Q: One face of ribonuclease 3, an enzyme that cuts double-stranded RNA, here from an unclassified Elusimicrobiota, poses a mixed chemical problem. Strands offer greasy side chains beside acidic ones, with lysines around the edges. A binder has to cover the grease, pair the charges and satisfy exposed backbone. The two chains are these.

Target, possibly one domain of the enzyme: MNEDIGTKEQLQKKIGIKFNNTDILEIALTHKSYAIENDIKEYNERLEFIGDSVLSSATAVYLYSKYPGYNEGKLSKIKSAAVSKTTLYAVAKKLGLGNYIKISNSEEATGGREKESILANTVEAIIGAIFLDSGYDVAEKFIHNILTKQKINTSDYKSELQESIQSKYKMTPTYKVLEETGPDHEKIFLIAVTIGKKQLGCGSGKSKKEAEQDAAKNAIKKLR

Starting binder, an 89-residue minibinder: QHHASPAVILRQLVAVFGDIFLLARAVDDGEPDEAINAQARRTVRRIRGSSFSYEISANAVKLTALAANGEFESEEGRRTRRRLIRQAQ

The predicted pose of the binder on its target:
Amino acid sequence: MNEDIGTKEQLQKKIGIKFNNTDILEIALTHKSYAIENDIKEYNERLEFIGDSVLSSATAVYLYSKYPGYNEGKLSKIKSAAVSKTTLYAVAKKLGLGNYIKISNSEEATGGREKESILANTVEAIIGAIFLDSGYDVAEKFIHNILTKQKINTSDYKSELQESIQSKYKMTPTYKVLEETGPDHEKIFLIAVTIGKKQLGCGSGKSKKEAEQDAAKNAIKKLR
Amino acid sequence: QHHASPAVILRQLVAVFGDIFLLARAVDDGEPDEAINAQARRTVRRIRGSSFSYEISANAVKLTALAANGEFESEEGRRTRRRLIRQAQ
Repeated sequence: MNEDIGTKEQLQKKIGIKFNNTDILEIALTHKSYAIENDIKEYNERLEFIGDSVLSSATAVYLYSKYPGYNEGKLSKIKSAAVSKTTLYAVAKKLGLGNYIKISNSEEATGGREKESILANTVEAIIGAIFLDSGYDVAEKFIHNILTKQKINTSDYKSELQESIQSKYKMTPTYKVLEETGPDHEKIFLIAVTIGKKQLGCGSGKSKKEAEQDAAKNAIKKLR
Repeated sequence: QHHASPAVILRQLVAVFGDIFLLARAVDDGEPDEAINAQARRTVRRIRGSSFSYEISANAVKLTALAANGEFESEEGRRTRRRLIRQAQ
């Protein structure tokens, strides 16, 4: 029977971080339910609080540098997706964090080892632990590694097209309204996206923003 | 506009489909982007001049964009055409 509860040593190898003091990592893996059940005073919520801040800051710097043409609204939307519980849950599953967390017997009986909130919060707590143990630069590298390996589901095709065109041609795609219809509160737009004089795709939508996203989606599809 | 008869709506939709078909053929024939965009603009102007509900207009503009992308005969293109016909009845 292979009922391996993962060790801190195994987890350190999976995350590529050797802790100076593994006691902090153990706290990061300790859910409040386990601490209450076992009369333990330290659990991962304070590390989660720190980790949330470190994650947010490192992600903001990363996106600012990666997307120099994006305004604050676009950066905020991508950042929200990048640090979402859904994204962090996917990270936790890839790391197999359910094999390492300490949860109460009651929490275990209700599927706590697979629960999105518990696993996502544990990722943040680990980031907090890395930061306190090894400093910001080590935590930032860990965050960049997990961000580059995740397919962030933002449905932001304009951003994806911009990156592709910038990388390949050192150009910025431009959007032009070809035509519109409807009264001011029920507009429908037809928009084209171009680089220079070349048209990459067309899109439609209830707003310029929506139609631009649709045009970018179709342009990406045609570039494959 | 209010309560345009199904016969009027269907006749207008047939005219719009004609424009979208010409757009799809222009794309298939490799015509320049300027010509494709001109046909797409004419199509949306016809949609604007029609007695369509908001929903029919939205789907007709969507089909225009699909045709401009070479997707008129795609699954999404066929689905959008069927939806338009149902809405016009």

How does the starting binder meet that surface?

A: With two helices. On helix 2, the binder's Asp33 and Asn37 hydrogen-bond to the target's Gln199, Val44 lies over Glu179, Thr181 and Leu190, and Arg45 and Arg48 form salt bridges with Glu179. On helix 3, Tyr54, Ala58 and Val61 cover Ile188, while Asn69 hydrogen-bonds to the backbone of Cys202. All of this, structures and binding outcomes alike, is computed by models; none of it is an experimental finding.

Q: Start with R48N + V61G + N69T, one change on helix 2 and two on helix 3. Would this mutant tighten or loosen the predicted grip on the target?

A: Loosen it, by a large predicted margin, so the starting design remains the template. Arg48 pairs with Glu179, hydrogen-bonds to the backbone of Glu180 and covers Thr181. Val61 rests on Ile188, and Asn69 holds Cys202 and touches Asn218. The model no longer places the mutant confidently, so its new contacts can't be read. Losing a charge and a greasy side chain together plausibly hurts, but the three changes can't be separated.

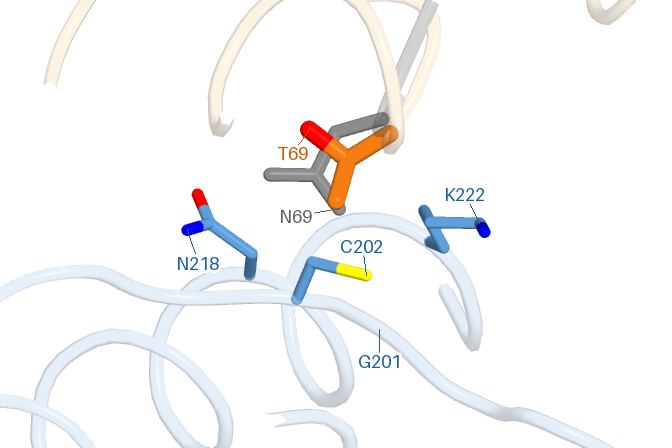
Close-up of N69T near the target's Gly201, Cys202, Asn218 and Lys222, with the old side chain gray, the new one orange and the target blue. Throughout, dashed lines are the polar contacts of just the one model drawn; the text follows the consensus of the predictions, so the two can differ.

Q: Would V44A + A58E + E71S, on helix 2, helix 3 and the loop after it, be considered an affinity-maturing change?

A: No, it is predicted to erode affinity heavily, and the template stands. Val44 covers Glu179, Thr181 and Leu190; Ala58 sits on Ile188; Glu71 only grazes Lys221. The mutant has no trustworthy pose. Alanine offers less greasy surface than valine at 44, which may contribute, but nothing here isolates a culprit.

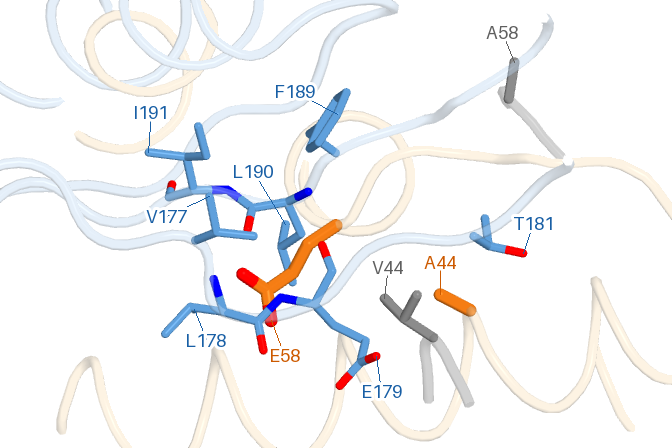
Close-up of V44A + A58E over the target strands, including Glu179, Thr181 and Leu190.

Q: I need a binder at least as good as the template. Does A58E, on its own, clear that bar?

A: Yes, and it is predicted to surpass it, so A58E becomes the template. Ala58 touches only Ile188. Glu58 keeps that contact and adds packing and a salt bridge with Lys206, while Tyr54 gains a hydrogen bond to the backbone of Lys187. An acid facing a lysine is a likely reason. It also suggests that the previous mutant's trouble lies with V44A, E71S or the combination, not with A58E alone.

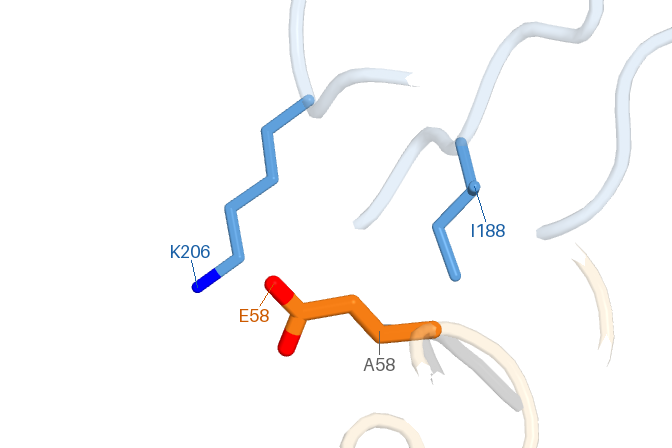
Close-up of A58E beside the target's Ile188 and Lys206.

Q: Briefly: A40S + R41F + E58K, two changes on helix 2 and one on helix 3, and predicted binding?

A: Impairs it, by a large modelled margin; the template keeps Glu58. Residue 40 grazes Leu190 as either alanine or serine. Arg41 packs against Leu178 and hydrogen-bonds to its backbone, despite lying near the like-charged Lys176; Phe41 packs on Glu179 instead. Lys58 loses the salt bridge to Lys206 and only brushes Ile188. Elsewhere, Arg45 loses its salt bridge with Glu179, and Tyr54 loses its hydrogen bond to Lys187 and its contact with Lys206. Placing lysine near lysine probably contributes, though the changes come as a set.

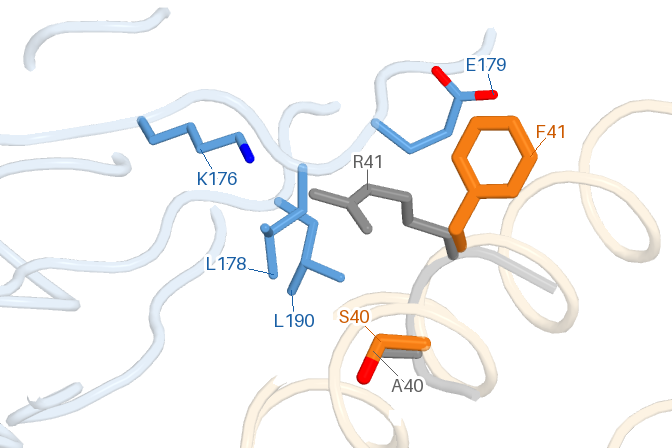
Close-up of A40S + R41F near the target's Lys176, Leu178, Glu179 and Leu190.

Q: Would A26L + A68M + R81Q, on helices 1, 3 and 4, tighten or loosen the predicted grip?

A: Tighten it, according to the model, and this mutant becomes the template. Residues 26 and 81 make no steady target contact before or after. Ala68 touches Cys202; Met68 reaches Leu178 and Leu190 as well. More greasy surface over a greasy patch is a reasonable explanation, but the other two changes may also matter.

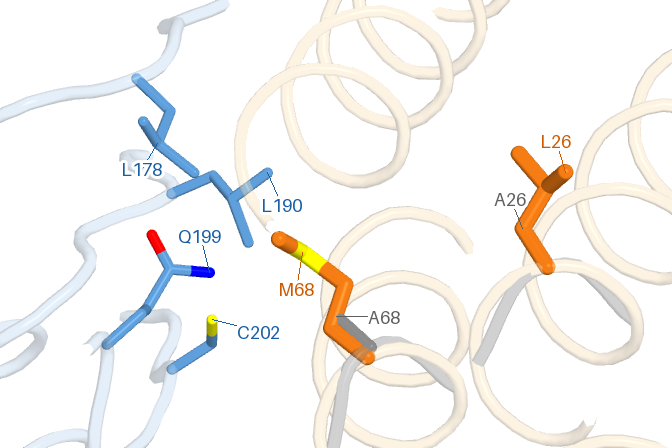
Close-up of A26L + A68M, with the target's Leu178, Leu190, Gln199 and Cys202.

Q: Would I20A, on helix 1, be considered an affinity-maturing change?

A: No, it is predicted to erode affinity severely, and the template is unchanged. Ile20 makes no steady contact with the target, so lost contacts can't explain the result. The mutant also lacks a confident pose. Perhaps the smaller alanine weakens packing within the binder itself, but that is only an inference.

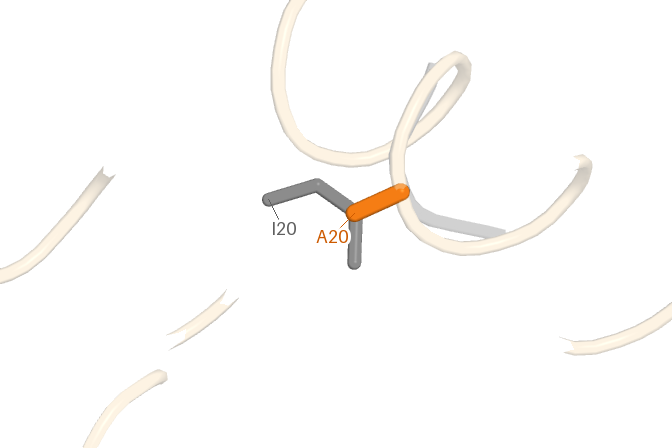
Close-up of I20A, with no target residue close enough to be drawn.

Q: I need a mutant at least as good as the template. Does I47V, on helix 2, clear that bar?

A: No, it falls far short in the prediction, so Ile47 stays. Isoleucine grazes Thr181, and valine does the same. The contacts don't account for so large a drop. Valine is one carbon smaller, and a loss of packing inside the binder is possible but not shown.

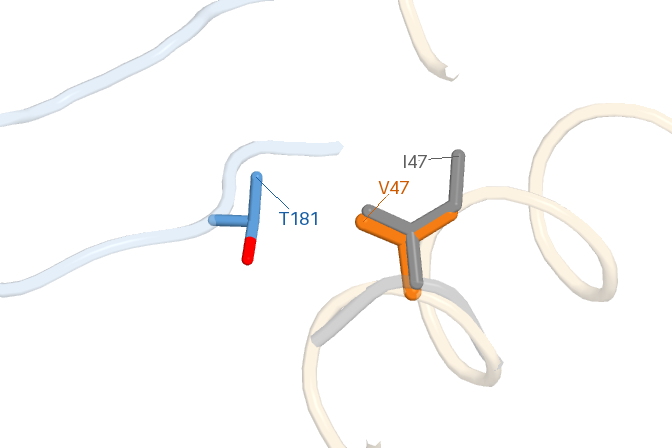
Close-up of I47V near the target's Thr181.

Q: Briefly: K62I, on helix 3, and predicted binding?

A: Impairs it, with a large computed loss; the template keeps Lys62. The lysine makes only slight contact with Ser204, and the isoleucine mutant isn't placed reliably. Swapping a charged side chain for a greasy one may suit this polar neighbor poorly, but so slight a contact hardly explains the size of the effect.

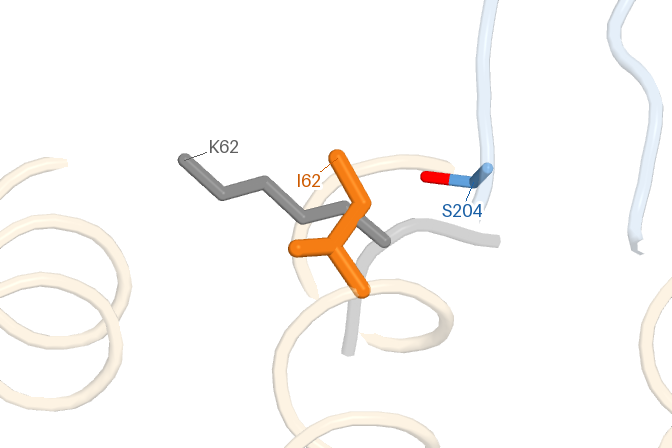
Close-up of K62I near the target's Ser204.

Q: Would I47V + E71D + R79A, on helix 2, the loop and helix 4, tighten or loosen the predicted grip?

A: Loosen it, and by a lot in the model; the template holds. Val47 still grazes Thr181. In the current template Glu71 forms a salt bridge with Lys221, which the shorter Asp71 doesn't keep. Residue 79 has no steady target contact either way, and Glu58 loses its packing on Ile188. I47V alone already carries a large predicted penalty, so this mutant can't show how much the lost salt bridge costs.

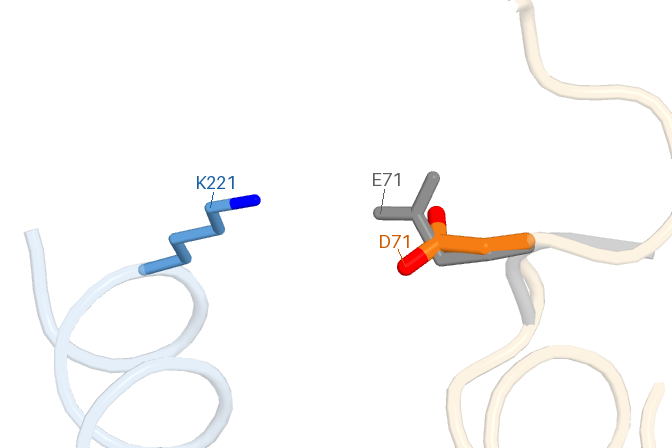
Close-up of E71D near the target's Lys221.

Q: Would V44Y + R48M + M68T, two changes on helix 2 and one on helix 3, be considered affinity-maturing?

A: No, affinity is predicted to erode strongly, and the template stays. Tyr44 keeps valine's contacts with Glu179, Thr181 and Leu190 and even adds hydrogen bonds to the backbone of Thr181 and Ile188. Met48, however, gives up Arg48's salt bridge and backbone hydrogen bond for packing on Ile188, and Thr68 keeps only Cys202. The binder shifts, costing Arg41 its packing on Leu178 and Glu58 its packing on Ile188. The uncharged Met48 can't pair with Glu179, a likely part of the loss.

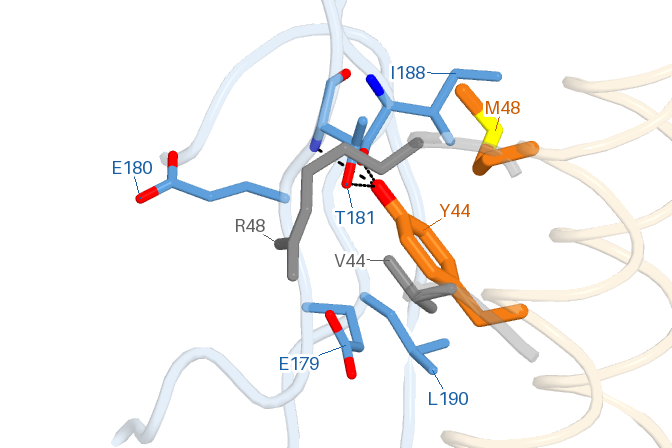
Close-up of V44Y + R48M near the target's Glu179, Glu180, Thr181, Ile188 and Leu190.

Q: I need a mutant at least as good as the template. Does E71D, alone this time, clear that bar?

A: No, it is predicted to fall far short, and Glu71 remains. Glutamate pairs with Lys221; with aspartate, the model offers no dependable pose. The charge is the same but the side chain is one carbon shorter, so reach probably matters.

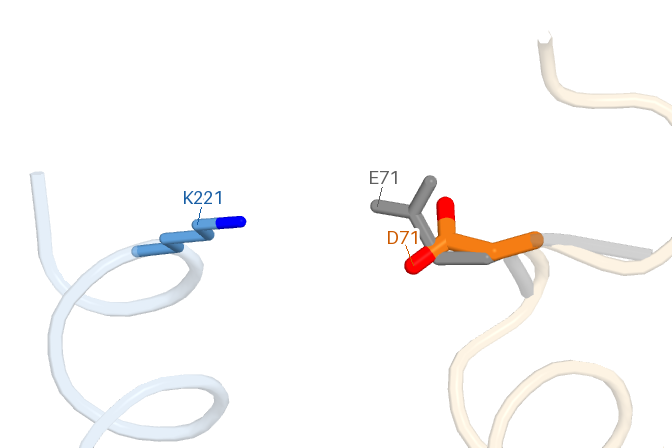
Close-up of E71D alone near the target's Lys221.

Q: Briefly: V8T + I56M + E75P, on helices 1, 3 and 4, and predicted binding?

A: Impairs it, by a wide predicted margin, with no change to the template. None of the three positions has steady target contact before or after, and Val44 even gains contact with Glu180. The interface therefore doesn't explain the loss. Proline tends to disrupt helices, which makes E75P a suspect, though not a proven one.

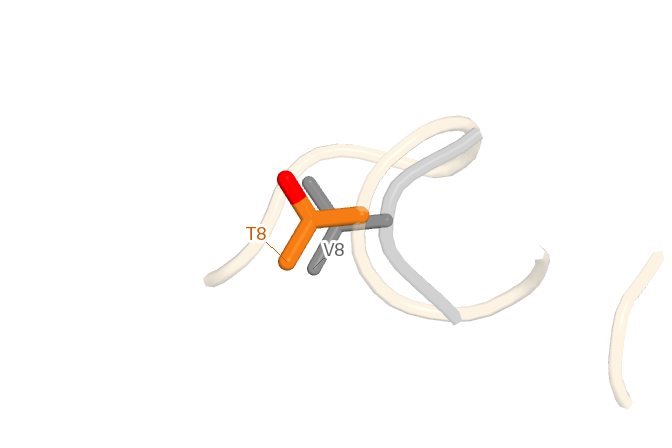
Close-up of V8T, with no target residue close enough to be drawn.

Q: Would Y54P + S57T + A60L, all on helix 3, tighten or loosen the predicted grip?

A: Loosen it, greatly by the model's estimate; the template keeps all three residues. Tyr54 packs on Glu186, Ile188 and Lys206 and hydrogen-bonds to the backbone of Lys187. Ser57 just meets Ile188, and Ala60 has no steady contact. The mutant's pose is too uncertain to read. Proline lacks tyrosine's aromatic ring and hydroxyl, a probable handicap, but the other changes share the blame.

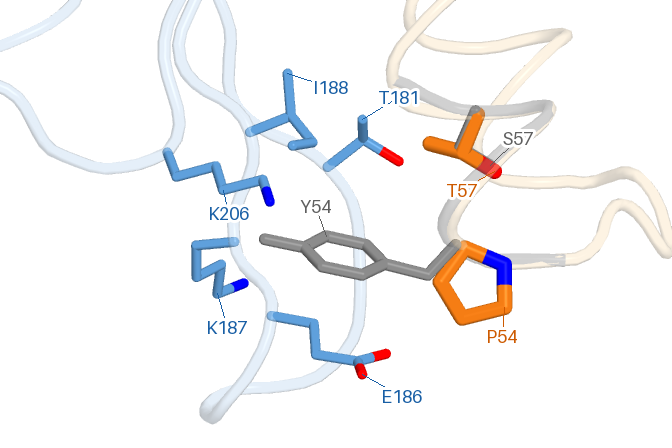
Close-up of Y54P + S57T near the target's Glu186, Lys187, Ile188 and Lys206.

Q: Would R48L + A65H + M68V, one change on helix 2 and two on helix 3, be considered affinity-maturing?

A: No, it is predicted to erode affinity badly, so the template stands. Arg48 holds Glu179 and the Glu180 backbone, Ala65 sits against Gly203, and Met68 covers Leu178, Leu190 and Cys202. The mutant can't be positioned with confidence. Leucine can't replace arginine's charge, a plausible factor among three.

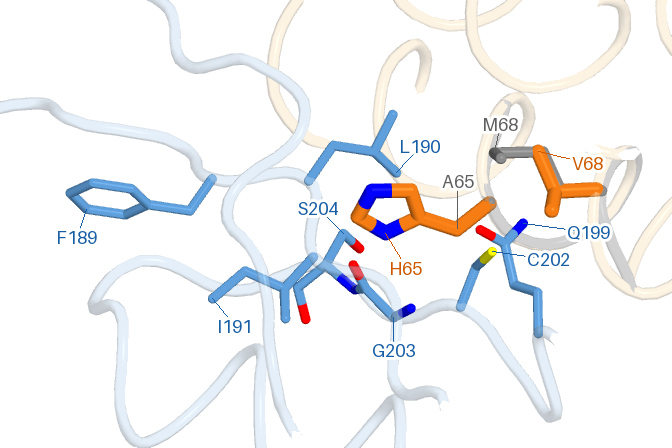
Close-up of A65H + M68V near the target's Leu190, Cys202 and Gly203.

Q: I need a mutant at least as good as the template. Does L10R, on helix 1, clear that bar?

A: Yes, it roughly matches it in the prediction, but without a gain the template keeps Leu10. Neither leucine nor arginine has steady target contact, which fits the flat result.

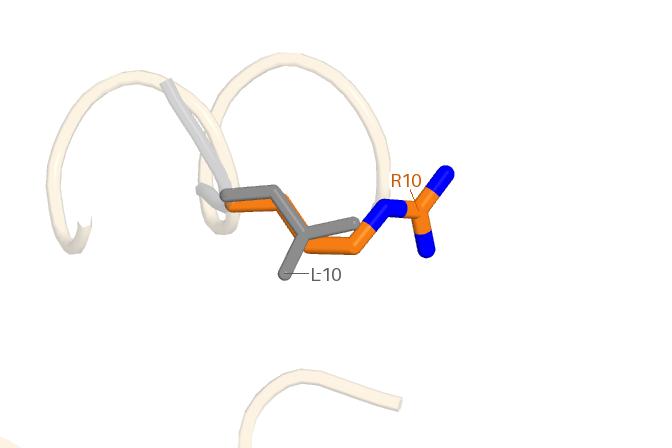
Close-up of L10R, with no target residue close enough to be drawn.

Q: Briefly: D33E + R45A + R48K, all on helix 2, and predicted binding?

A: Impairs it, with a large loss expected; the template is retained. Asp33 hydrogen-bonds to the backbone of Gln199, and Arg45 and Arg48 both pair with Glu179. No confident pose shows what replaces these contacts. Ala45 removes a positive charge facing an acid, a likely cost, while the parts played by Glu33 and Lys48 stay unresolved.

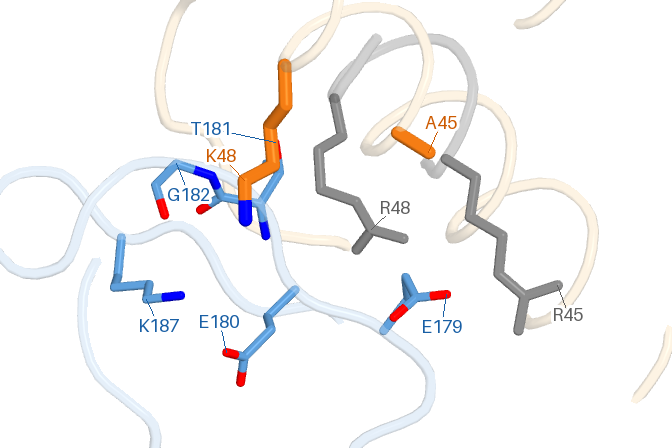
Close-up of R45A + R48K near the target's Glu179, Glu180 and Thr181.

Q: Would R79A, on helix 4, tighten or loosen the predicted grip?

A: Neither, likely: the model rates it about equal, and the template keeps Arg79. Residue 79 has no steady target contact in either form. Glu58 does lose its packing on Ile188, yet the prediction barely moves, so that contact alone seems dispensable.

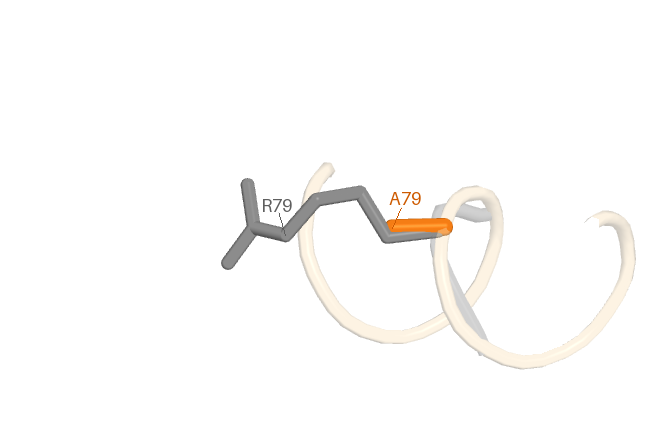
Close-up of R79A, with no target residue close enough to be drawn.

Q: Would E71K, in the loop after helix 3, be considered an affinity-maturing change?

A: No, it is predicted to erode affinity strongly, and Glu71 stays in the template. The salt bridge to Lys221 disappears, Lys71 has no steady contact, and Glu58 again loses Ile188. Reversing the charge opposite a lysine is the likely problem.

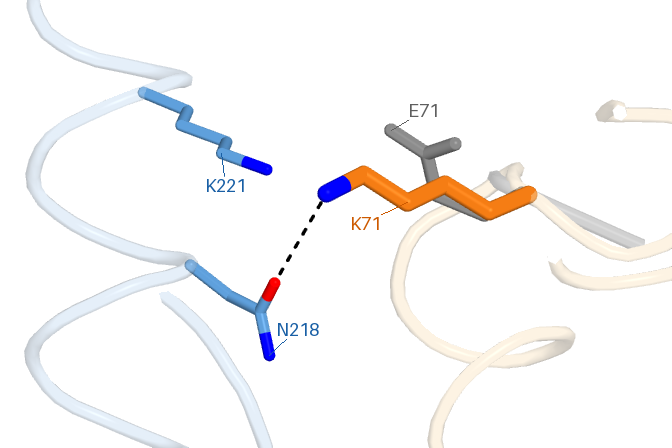
Close-up of E71K near the target's Asn218 and Lys221.

Q: Which design ends up best?

A: The template carrying A58E + A26L + A68M + R81Q, which is predicted to be far better than the starting binder, with a confidently modelled interface.

Final binder: QHHASPAVILRQLVAVFGDIFLLARLVDDGEPDEAINAQARRTVRRIRGSSFSYEISENAVKLTALAMNGEFESEEGRRTQRRLIRQAQ

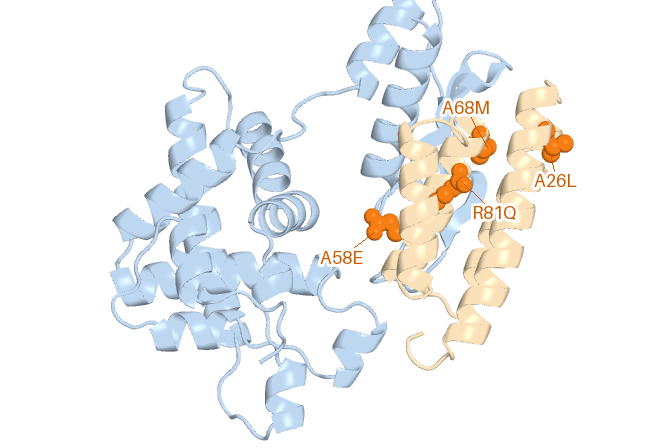
The whole final complex, with the target pale blue, the binder pale orange and side chains that differ from the start shown as orange spheres.

Q: So what does this target want from a binder?

A: The predictions favor acids toward the target's lysines: Glu58 near Lys206, and Glu71 near Lys221. Position 71 is demanding, since aspartate and lysine each fail there alone. Toward Glu179 they favor arginine at 45 and 48. Every mutant replacing Arg48, with asparagine, methionine, leucine or lysine, does far worse, but always alongside other changes.

Over the greasy strands, they favor Val44, Val61 and Met68, with Tyr54 bridging Ile188 and Lys206. Methionine at 68 arrives with two other changes, and its replacements are also tested only in groups, so its share is probable, not settled. Polar side chains that reach the backbone, Asp33 at Gln199 and Asn69 at Cys202, look worth keeping on similarly shared evidence.

What to avoid is lysine facing lysine, a shortened acid at 71, and casual trimming of Ile20 or Ile47, which is costly in the model even though neither makes much target contact. Positions 10 and 79 appear tolerant of the single changes tried.